Side-chain swaps in a minibinder against an AbiEi family antitoxin

A helical tryptophan, beside a loop rich in glycine and aspartate, marks this site on the type IV toxin-antitoxin system AbiEi family antitoxin domain-containing protein. All structures here are computed, so every effect on binding is a prediction rather than a measurement.

Target: MRGPGLDLKGAISGRMVSGGVPSVWTPQDFLDLGSRDAVDQVLHRLTRNGDIRRIARGLYDKPKLNPLTGKPTHPDPRAVVDALARRDQARILVDGVTAANDLGLSDAVPARIVVHTDARLKPITLGNLKIDFKTTAPSRLHWAGRPAMRVVQALHWLHDAGGDTDPDVAKRLRNIFAHPDHGADIVNDLQADMLTLPLWMQNILRNTMPVTSPTDRLKAERA

Starting 65-residue binder: MRLRFPPAEEIIVYDEKGNLIKRSLNPPRGLIKDLLTPEEIEKIRRAGDKFIVYIDGQQFTLPVR

The two are predicted to dock like this:
């Protein structure tokens, strides 16, 4: 068989099938494989044929079927937000209650996710879940898209609710920071800008992040 | 029901079946369980494993436990 067009369709489809992350795609994610026009035509064809789902303008996934219901699964809202950020080159900051739920710091499951951004984005509906966007001044987007974003946002919300000092919060934060895949990135991100955070938050973070003090290392060496 | 909430203008609680359980105006920050009587908590438990809370019009689903 010949031609980049046939190779392009197979390459795009294969990437969506094989790929762990991301699980929601934009045309930008395939520009290493072909021109924008060619990628757009392939994605349109795959959507029309039912091979993939178009979630919104420029957002695609390959839904899995729920084996119990036979219905397509809903897309992961975090993956949708991340793909939107790539599509529009936008900074995104999720609201605190959503961040708290994402991190397991709150059991309250929101029906509406509010995302602050420097772009004007149209709302997205994912079944019964809504993602709303609020255009927000750049000065309020300091943590947007950063590894520590959700920790900072969740703690602000918990503080307003009076729950930031609960021992369960400290325990979950320690687990987040110890996570082998992404804990170190979050810790490094917080350490880089710790002094920009409110003092109450700095106190919580210093008490839950891994200890790196030379004095504490000396105490551990004596054991 | 040990969910904490920030200060709100209105909190509305429904059971899983959609029955109105409580409407609280201008509650201070606190715990959801402190807005409810023991009888209201029992109604929520009998209706299912979760319940619905609106905080200033924003909907949340919470586990009964």
């Amino acid at each position: 068989m010949r031609g980049p067009g046939l190779d392009l369709k197979g390459a795009i489809s294969g990437r969506m099938v094989s790929g762990g992350v991301p699980s929601v795609w934009t045309p930008q994610d395939f520009l290493d494989l072909g021109s924008r026009d060619a990628v757009d035509q392939v994605l349109h064809r795959l959507t029309r044929n039912g091979d993939i789902r178009r979630i919104a303008r420029g957002l695609y996934d390959k839904p899995k079927l729920n084996p119990l219901t036979g219905k397509p699964t809903h897309p992961d809202p975090r993956a949708v937000v991340d793909a939107l950020a790539r599509r529009d080159q936008a900074r995104i900051l999720v609201d605190g209650v959503t961040a708290a739920n994402d991190l397991g710091l709150s059991d309250a499951v929101p029906a509406r996710i509010v995302v602050h951004t420097d772009a004007r984005l149209k709302p997205i509906t994912l079944g019964n879940l809504k993602i709303d966007f609020k255009t927000t001044a750049p000065s309020r987007l300091h943590w947007a898209g950063r590894p520590a974003m959700r920790v900072v946002q969740a703690l602000h919300w918990l503080h307003d609710a009076g729950g930031d000092t609960d021992p369960d919060v400290a325990k979950r934060l320690r687990n987040i920071f110890a996570h082998p895949d992404h804990g170190a990135d979050i810790v490094n991100d917080l350490q880089a800008d710790m002094l920009t955070l409110p003092l109450w938050m700095q106190n919580i973070l210093r008490n839950t992040m891994p200890v790196t003090s030379p004095t504490d290392r000396l105490k551990a060496e004596r054991a | 029901m040990r969910l904490r909430f920030p200060p709100a203008e209105e909190i509305i609680v429904y059971d899983e079946k959609g029955n109105l359980i409580k409407r609280s105006l201008n509650p201070p920050r606190g715990l959801i369980k402190d807005l409810l009587t023991p009888e209201e908590i029992e109604k929520i438990r009998r209706a299912g494993d979760k319940f619905i809370v609106y905080i200033d019009g924003q909907q949340f689903t919470l586990p009964v436990r």

Each variant is made from and compared with the reference, the best design so far.

1. Problem: What is the binding outcome of F5Y+K50R+Q58Y? Solution: A large predicted reduction. In the binder, Gln58 hydrogen-bonds to the backbone of target Arg112, Phe5 grazes target Ala161, and Lys50 makes no lasting contact. The variant cannot be placed reliably, and no single swap can be blamed.

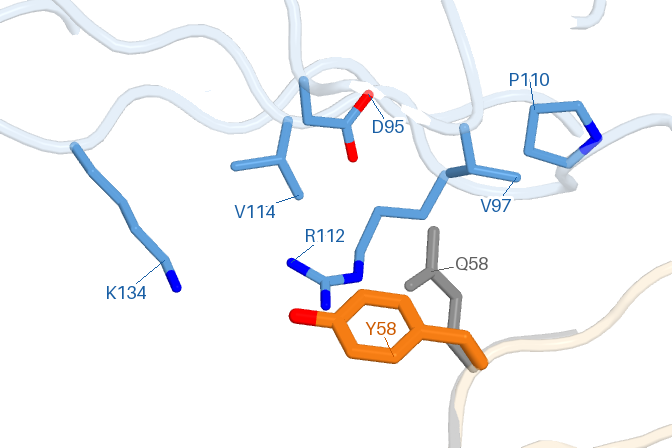
Q58Y laid onto the reference pose, with the old side chain gray, the new one orange, and target residues including Asp95 and Arg112 blue. The close-ups each come from a single predicted structure, whose polar contacts are dashed; the text goes by what most predictions agree on, which may be fewer bonds.

2. Problem: Is binding lost with Q58R? Solution: No, the model shows a gain. This strand position keeps its bond to the target's Arg112 backbone and adds a salt bridge to Asp95 and a hydrogen bond to Thr98. These apparently outweigh the nearby positive charge of Arg112. The variant becomes the reference.

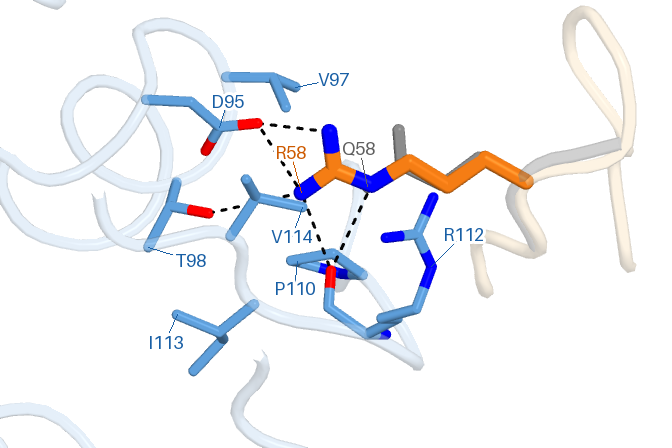
Q58R beside target Asp95, Thr98 and Arg112.

3. Problem: Is F5I+R58F+Q59L a stronger binder than the reference, or a weaker one? Solution: A much weaker one, by prediction. Phenylalanine cannot keep Arg58's salt bridge to target Asp95, a plausible cause. However, binder Phe5 and Gln59, which pairs with target Ala111, also change, and no dependable complex emerges.

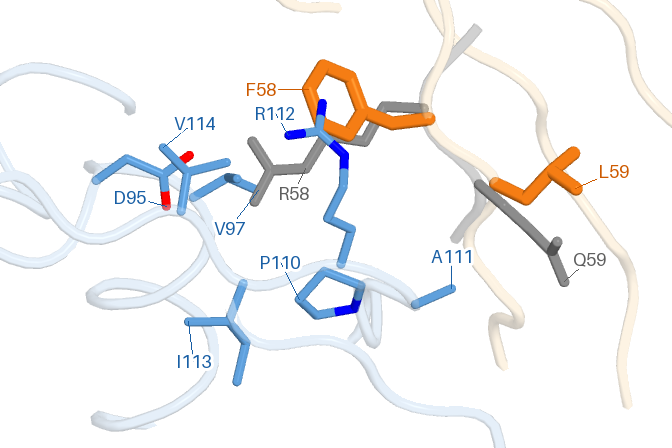
R58F+Q59L overlaid on the reference pose near target Asp95, Ala111 and Arg112.

4. Problem: Does F5I+F60V+L62I weaken or strengthen binding? Solution: It sharply weakens modelled binding. Binder Phe60 rests against target Val97, Ala108, Val109 and Pro110, and Leu62 against Ala108. Valine may be too small to cover this nonpolar patch, though the variant's placement is uncertain and its other swaps may contribute.

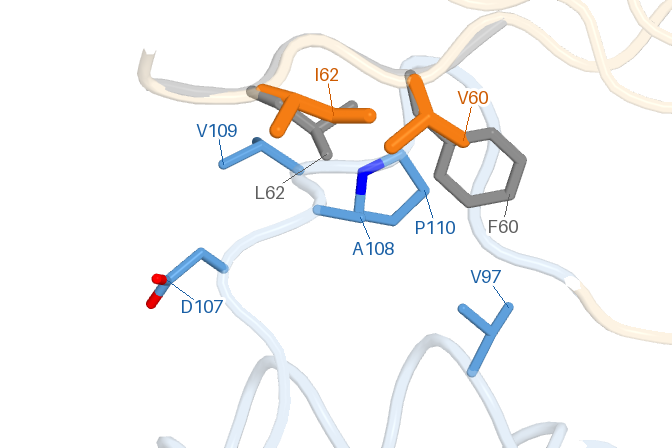
F60V+L62I overlaid on the reference pose near target Val97, Ala108 and Pro110.

5. Problem: Is the I52T variant a stronger binder? Solution: No, it is expected to bind about as well. Neither side chain at this strand position holds a contact with the target, which probably explains the indifference. The reference keeps Ile52.

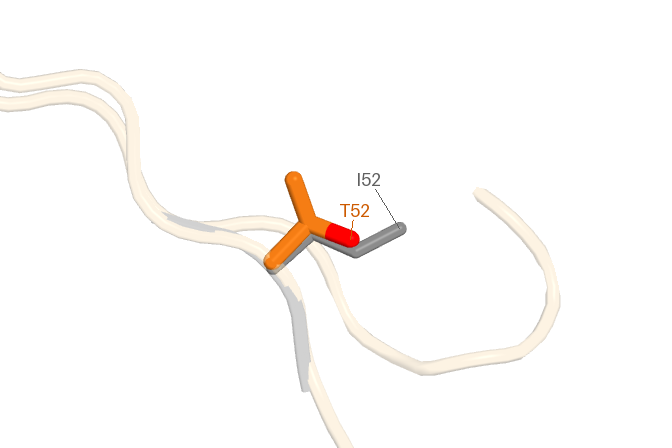
I52T, with no target residue near enough to draw.

6. Problem: What does R4I+R29L+T61W do to binding? Solution: It brings a steep computed drop. Binder Arg29 hydrogen-bonds to the backbone of target His159, Arg4 skims the loop around target Gly163, and Thr61 pairs backbones with target Val109. Losing two positive charges near an acidic surface may hurt, as may tryptophan's bulk, but there is no reliable structure to check.

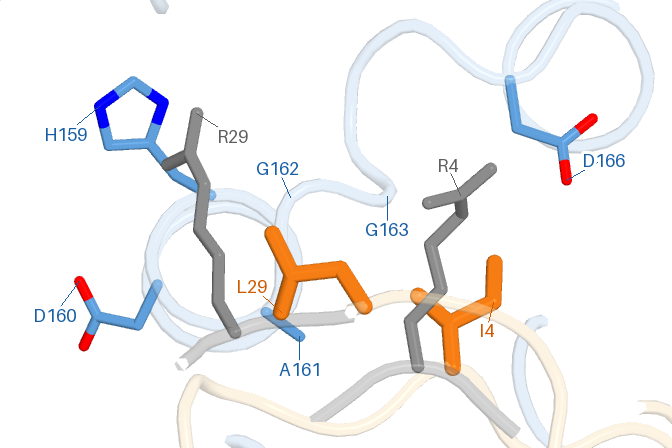
R4I+R29L near target His159, Ala161 and Asp166.

7. Problem: Is binding lost with P6H? Solution: Yes, predicted binding declines greatly. Binder Pro6 lies against target Trp157, Asp160 and Ala161, whereas the variant finds no settled position. Proline's compact ring probably both fits this surface and stiffens the binder's loop.

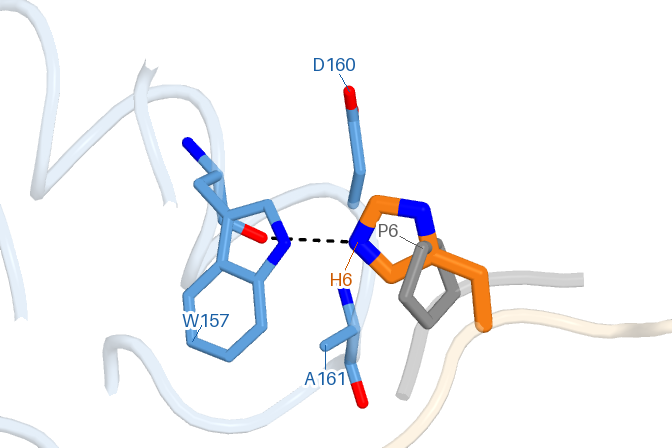
P6H beside target Trp157, Asp160 and Ala161.

8. Problem: Which describes R4E+R29K+F60V, stronger or weaker than the reference? Solution: Far weaker, as modelled. The swaps put a negative charge near target Asp166 and shrink the side chain covering target Val97 and Pro110. Either could be costly, but the variant docks too uncertainly to tell.

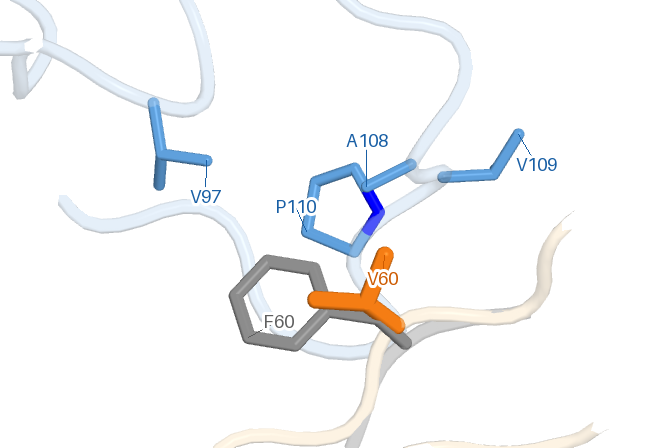
F60V overlaid on the reference pose near target Val97, Val109 and Pro110.

9. Problem: Does R29V+F60M+T61F weaken or strengthen binding? Solution: It weakens computed binding severely. Valine cannot supply Arg29's hydrogen bond to target His159, and flexible methionine may cover the nonpolar patch less well than Phe60. With three swaps and no trustworthy complex, both ideas remain conjecture.

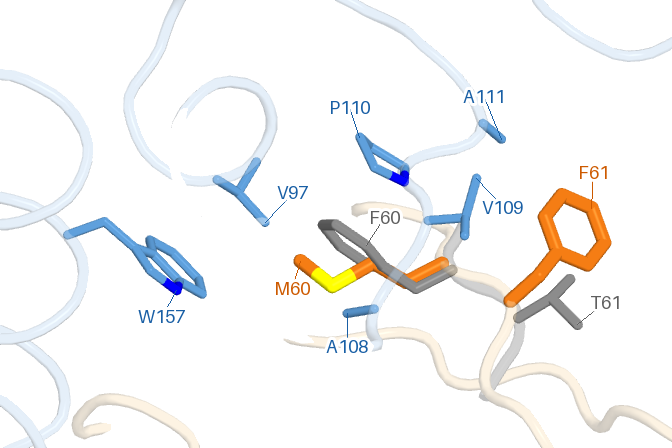
F60M+T61F near target Val97, Val109 and Trp157.

10. Problem: Is R4Y+R29K+I52T a stronger binder? Solution: Yes, it is predicted to be much stronger. Where Arg4 only brushes the target, Tyr4 settles against Leu158, Gly162, Gly163 and Asp166, hydrogen-bonds to Asp166, and makes a backbone hydrogen bond with Trp157. Binder Arg2 also gains backbone bonds with target Asp107. Lys29 stays against target Ala161 and Gly162 but lacks the His159 bond, and Thr52 remains out of contact. The contacts point to tyrosine, though no variant isolates it. All three swaps enter the reference.

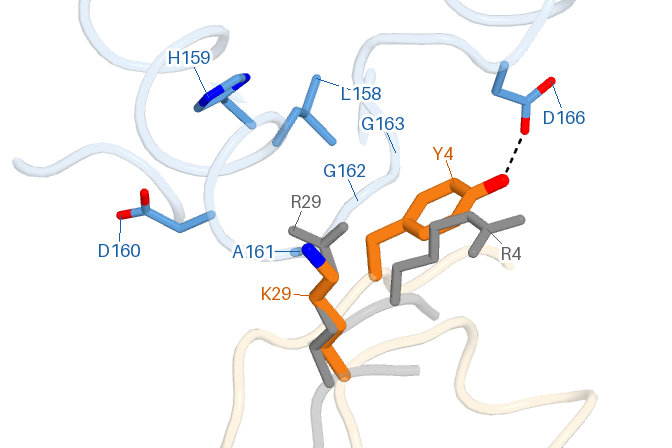
R4Y+R29K beside target Leu158, Ala161, Gly162 and Asp166.

11. Problem: What is the binding outcome of P6E? Solution: A large reduction is expected. The swap removes the ring lying on target Trp157 and brings an acid near target Asp160, leaving no credible docking. Since histidine also fares badly, losing proline is a simpler explanation than repulsion alone.

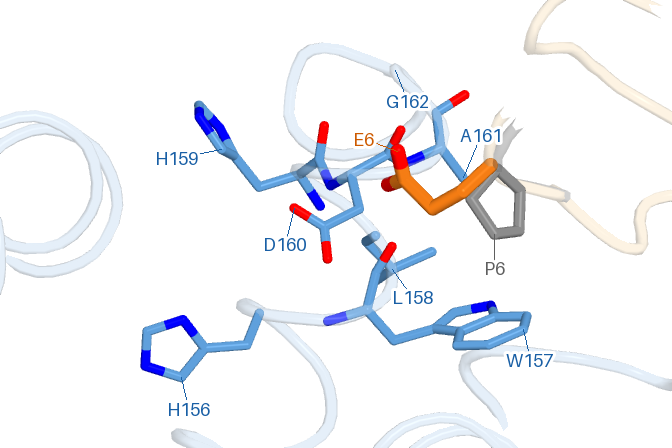
P6E overlaid on the reference pose near target Trp157, Asp160 and Ala161.

12. Problem: Is binding lost with M1F+R58L+F60D? Solution: Yes, it falls steeply in the model. Binder Met1 hardly meets the target, so likelier causes are removing the salt bridge to target Asp95 and putting a charge on the nonpolar patch. The variant's own contacts are unresolved.

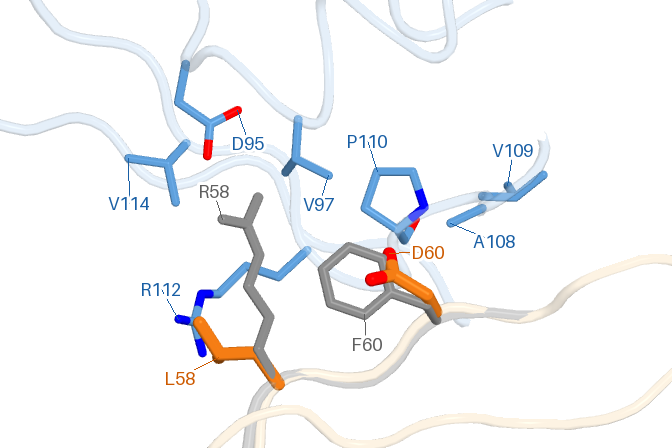
R58L+F60D overlaid on the reference pose near target Asp95, Val97 and Pro110.

13. Problem: Is Y4F+P7R+L62F stronger or weaker than the reference? Solution: Much weaker, by prediction. Phe4 still touches target Leu158, Gly163 and Asp166 but loses both hydrogen bonds, and neither it nor binder Lys29 now rests on target Gly162. Arg7 finds no steady partner, while Phe62 touches target Asp107 as well as Ala108. The missing tyrosine hydroxyl is a plausible but unproven cause.

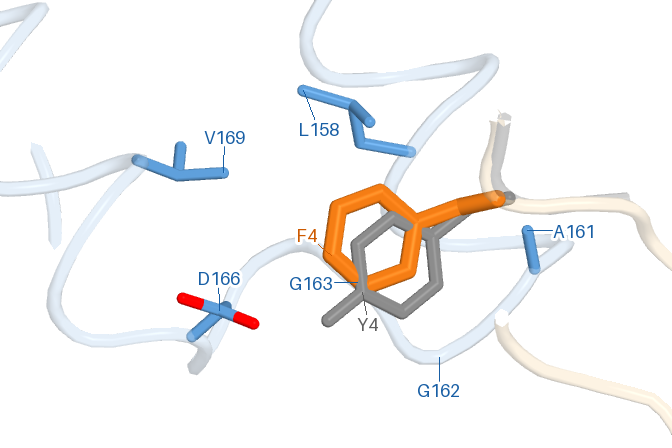
Y4F beside target Leu158, Gly163 and Asp166.

14. Problem: Does R2Y+K29L+G30Y weaken or strengthen binding? Solution: It greatly weakens predicted binding. Binder Arg2 holds target Asp107, while Lys29 and, faintly, Gly30 meet target Ala161. Replacing glycine with a bulky ring might distort the binder's loop, but no convincing complex is available to show why binding suffers.

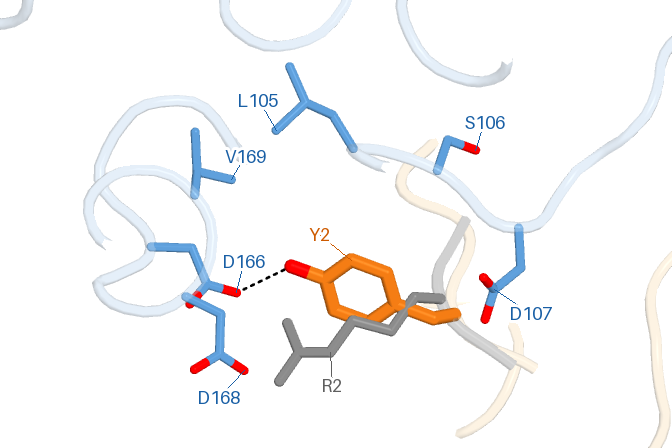
R2Y near target Ser106, Asp107 and Asp168.

15. Problem: Is R2N+Q59W+P63Q a stronger binder? Solution: No, it is modelled as weaker. Asn2 keeps the backbone bonds to target Asp107, and Trp59 the one to target Ala111. What disappears is packing, of Gln59 against Ala111 and Pro63 against Asp107, which may explain the decline, along with the loss of Arg2's charge.

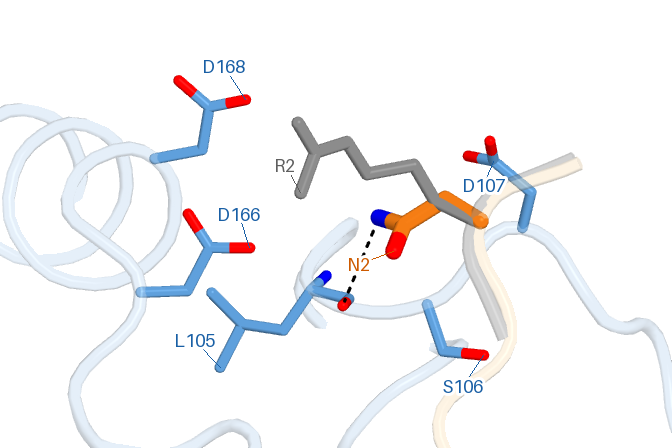
R2N near target Asp107, Asp166 and Asp168.

16. Problem: What is the binding outcome of R58Y? Solution: A large computed reduction. Tyr58 loses the salt bridge to target Asp95 and the bond to the Arg112 backbone, now merely grazing that residue. Binder Phe60 also loses contact with target Val109, suggesting that the ring disturbs the strand's fit.

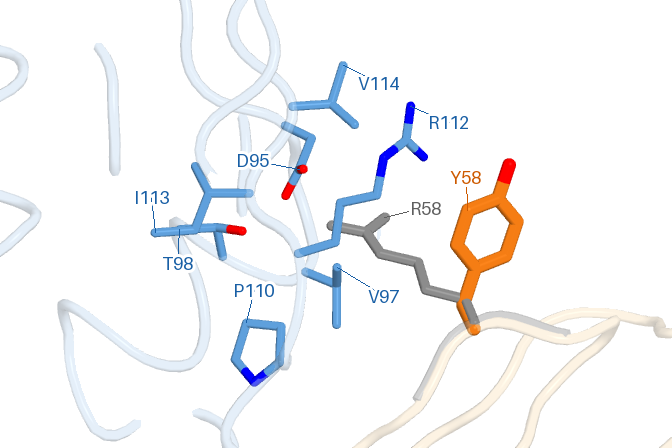
R58Y beside target Asp95, Val97 and Arg112.

The best design overall is variant 10, which carries R4Y+R29K+I52T+Q58R and is predicted to bind far better than the start.

Final sequence: MRLYFPPAEEIIVYDEKGNLIKRSLNPPKGLIKDLLTPEEIEKIRRAGDKFTVYIDGRQFTLPVR

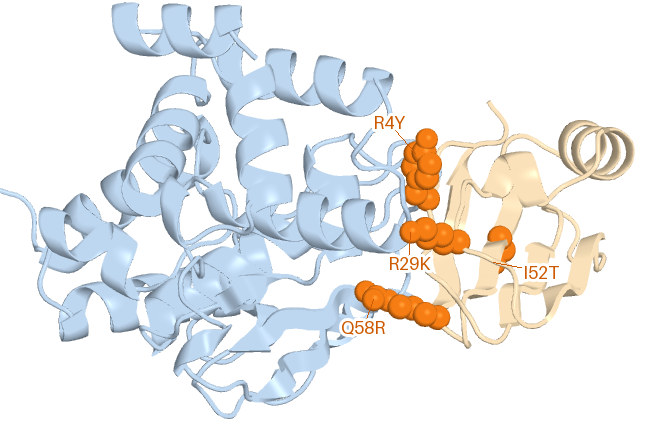
The final complex, with the target pale blue, the binder pale orange, and the R4Y+R29K+I52T+Q58R side chains as orange spheres.

The predictions favor a binder that grips with both a strand and loops. On the strand, positions 59 and 61 pair backbones with target Ala111 and Val109. They favor arginine at 58, reaching target Asp95, and keeping phenylalanine at 60 over the nonpolar patch, with Leu62 and Pro63 meeting target Ala108 and Asp107. In the loops, they favor proline at 6 against target Trp157 and tyrosine at 4, offering a ring for packing and a hydroxyl for target Asp166, supported by binder Arg2 and Lys29.

The predictions argue against tyrosine at 58, histidine or glutamate at 6, smaller or charged side chains at 60, and nonpolar ones at 4 or 29. The preferences at 6 and 58 rest on single swaps, while the others come from combinations and are less certain.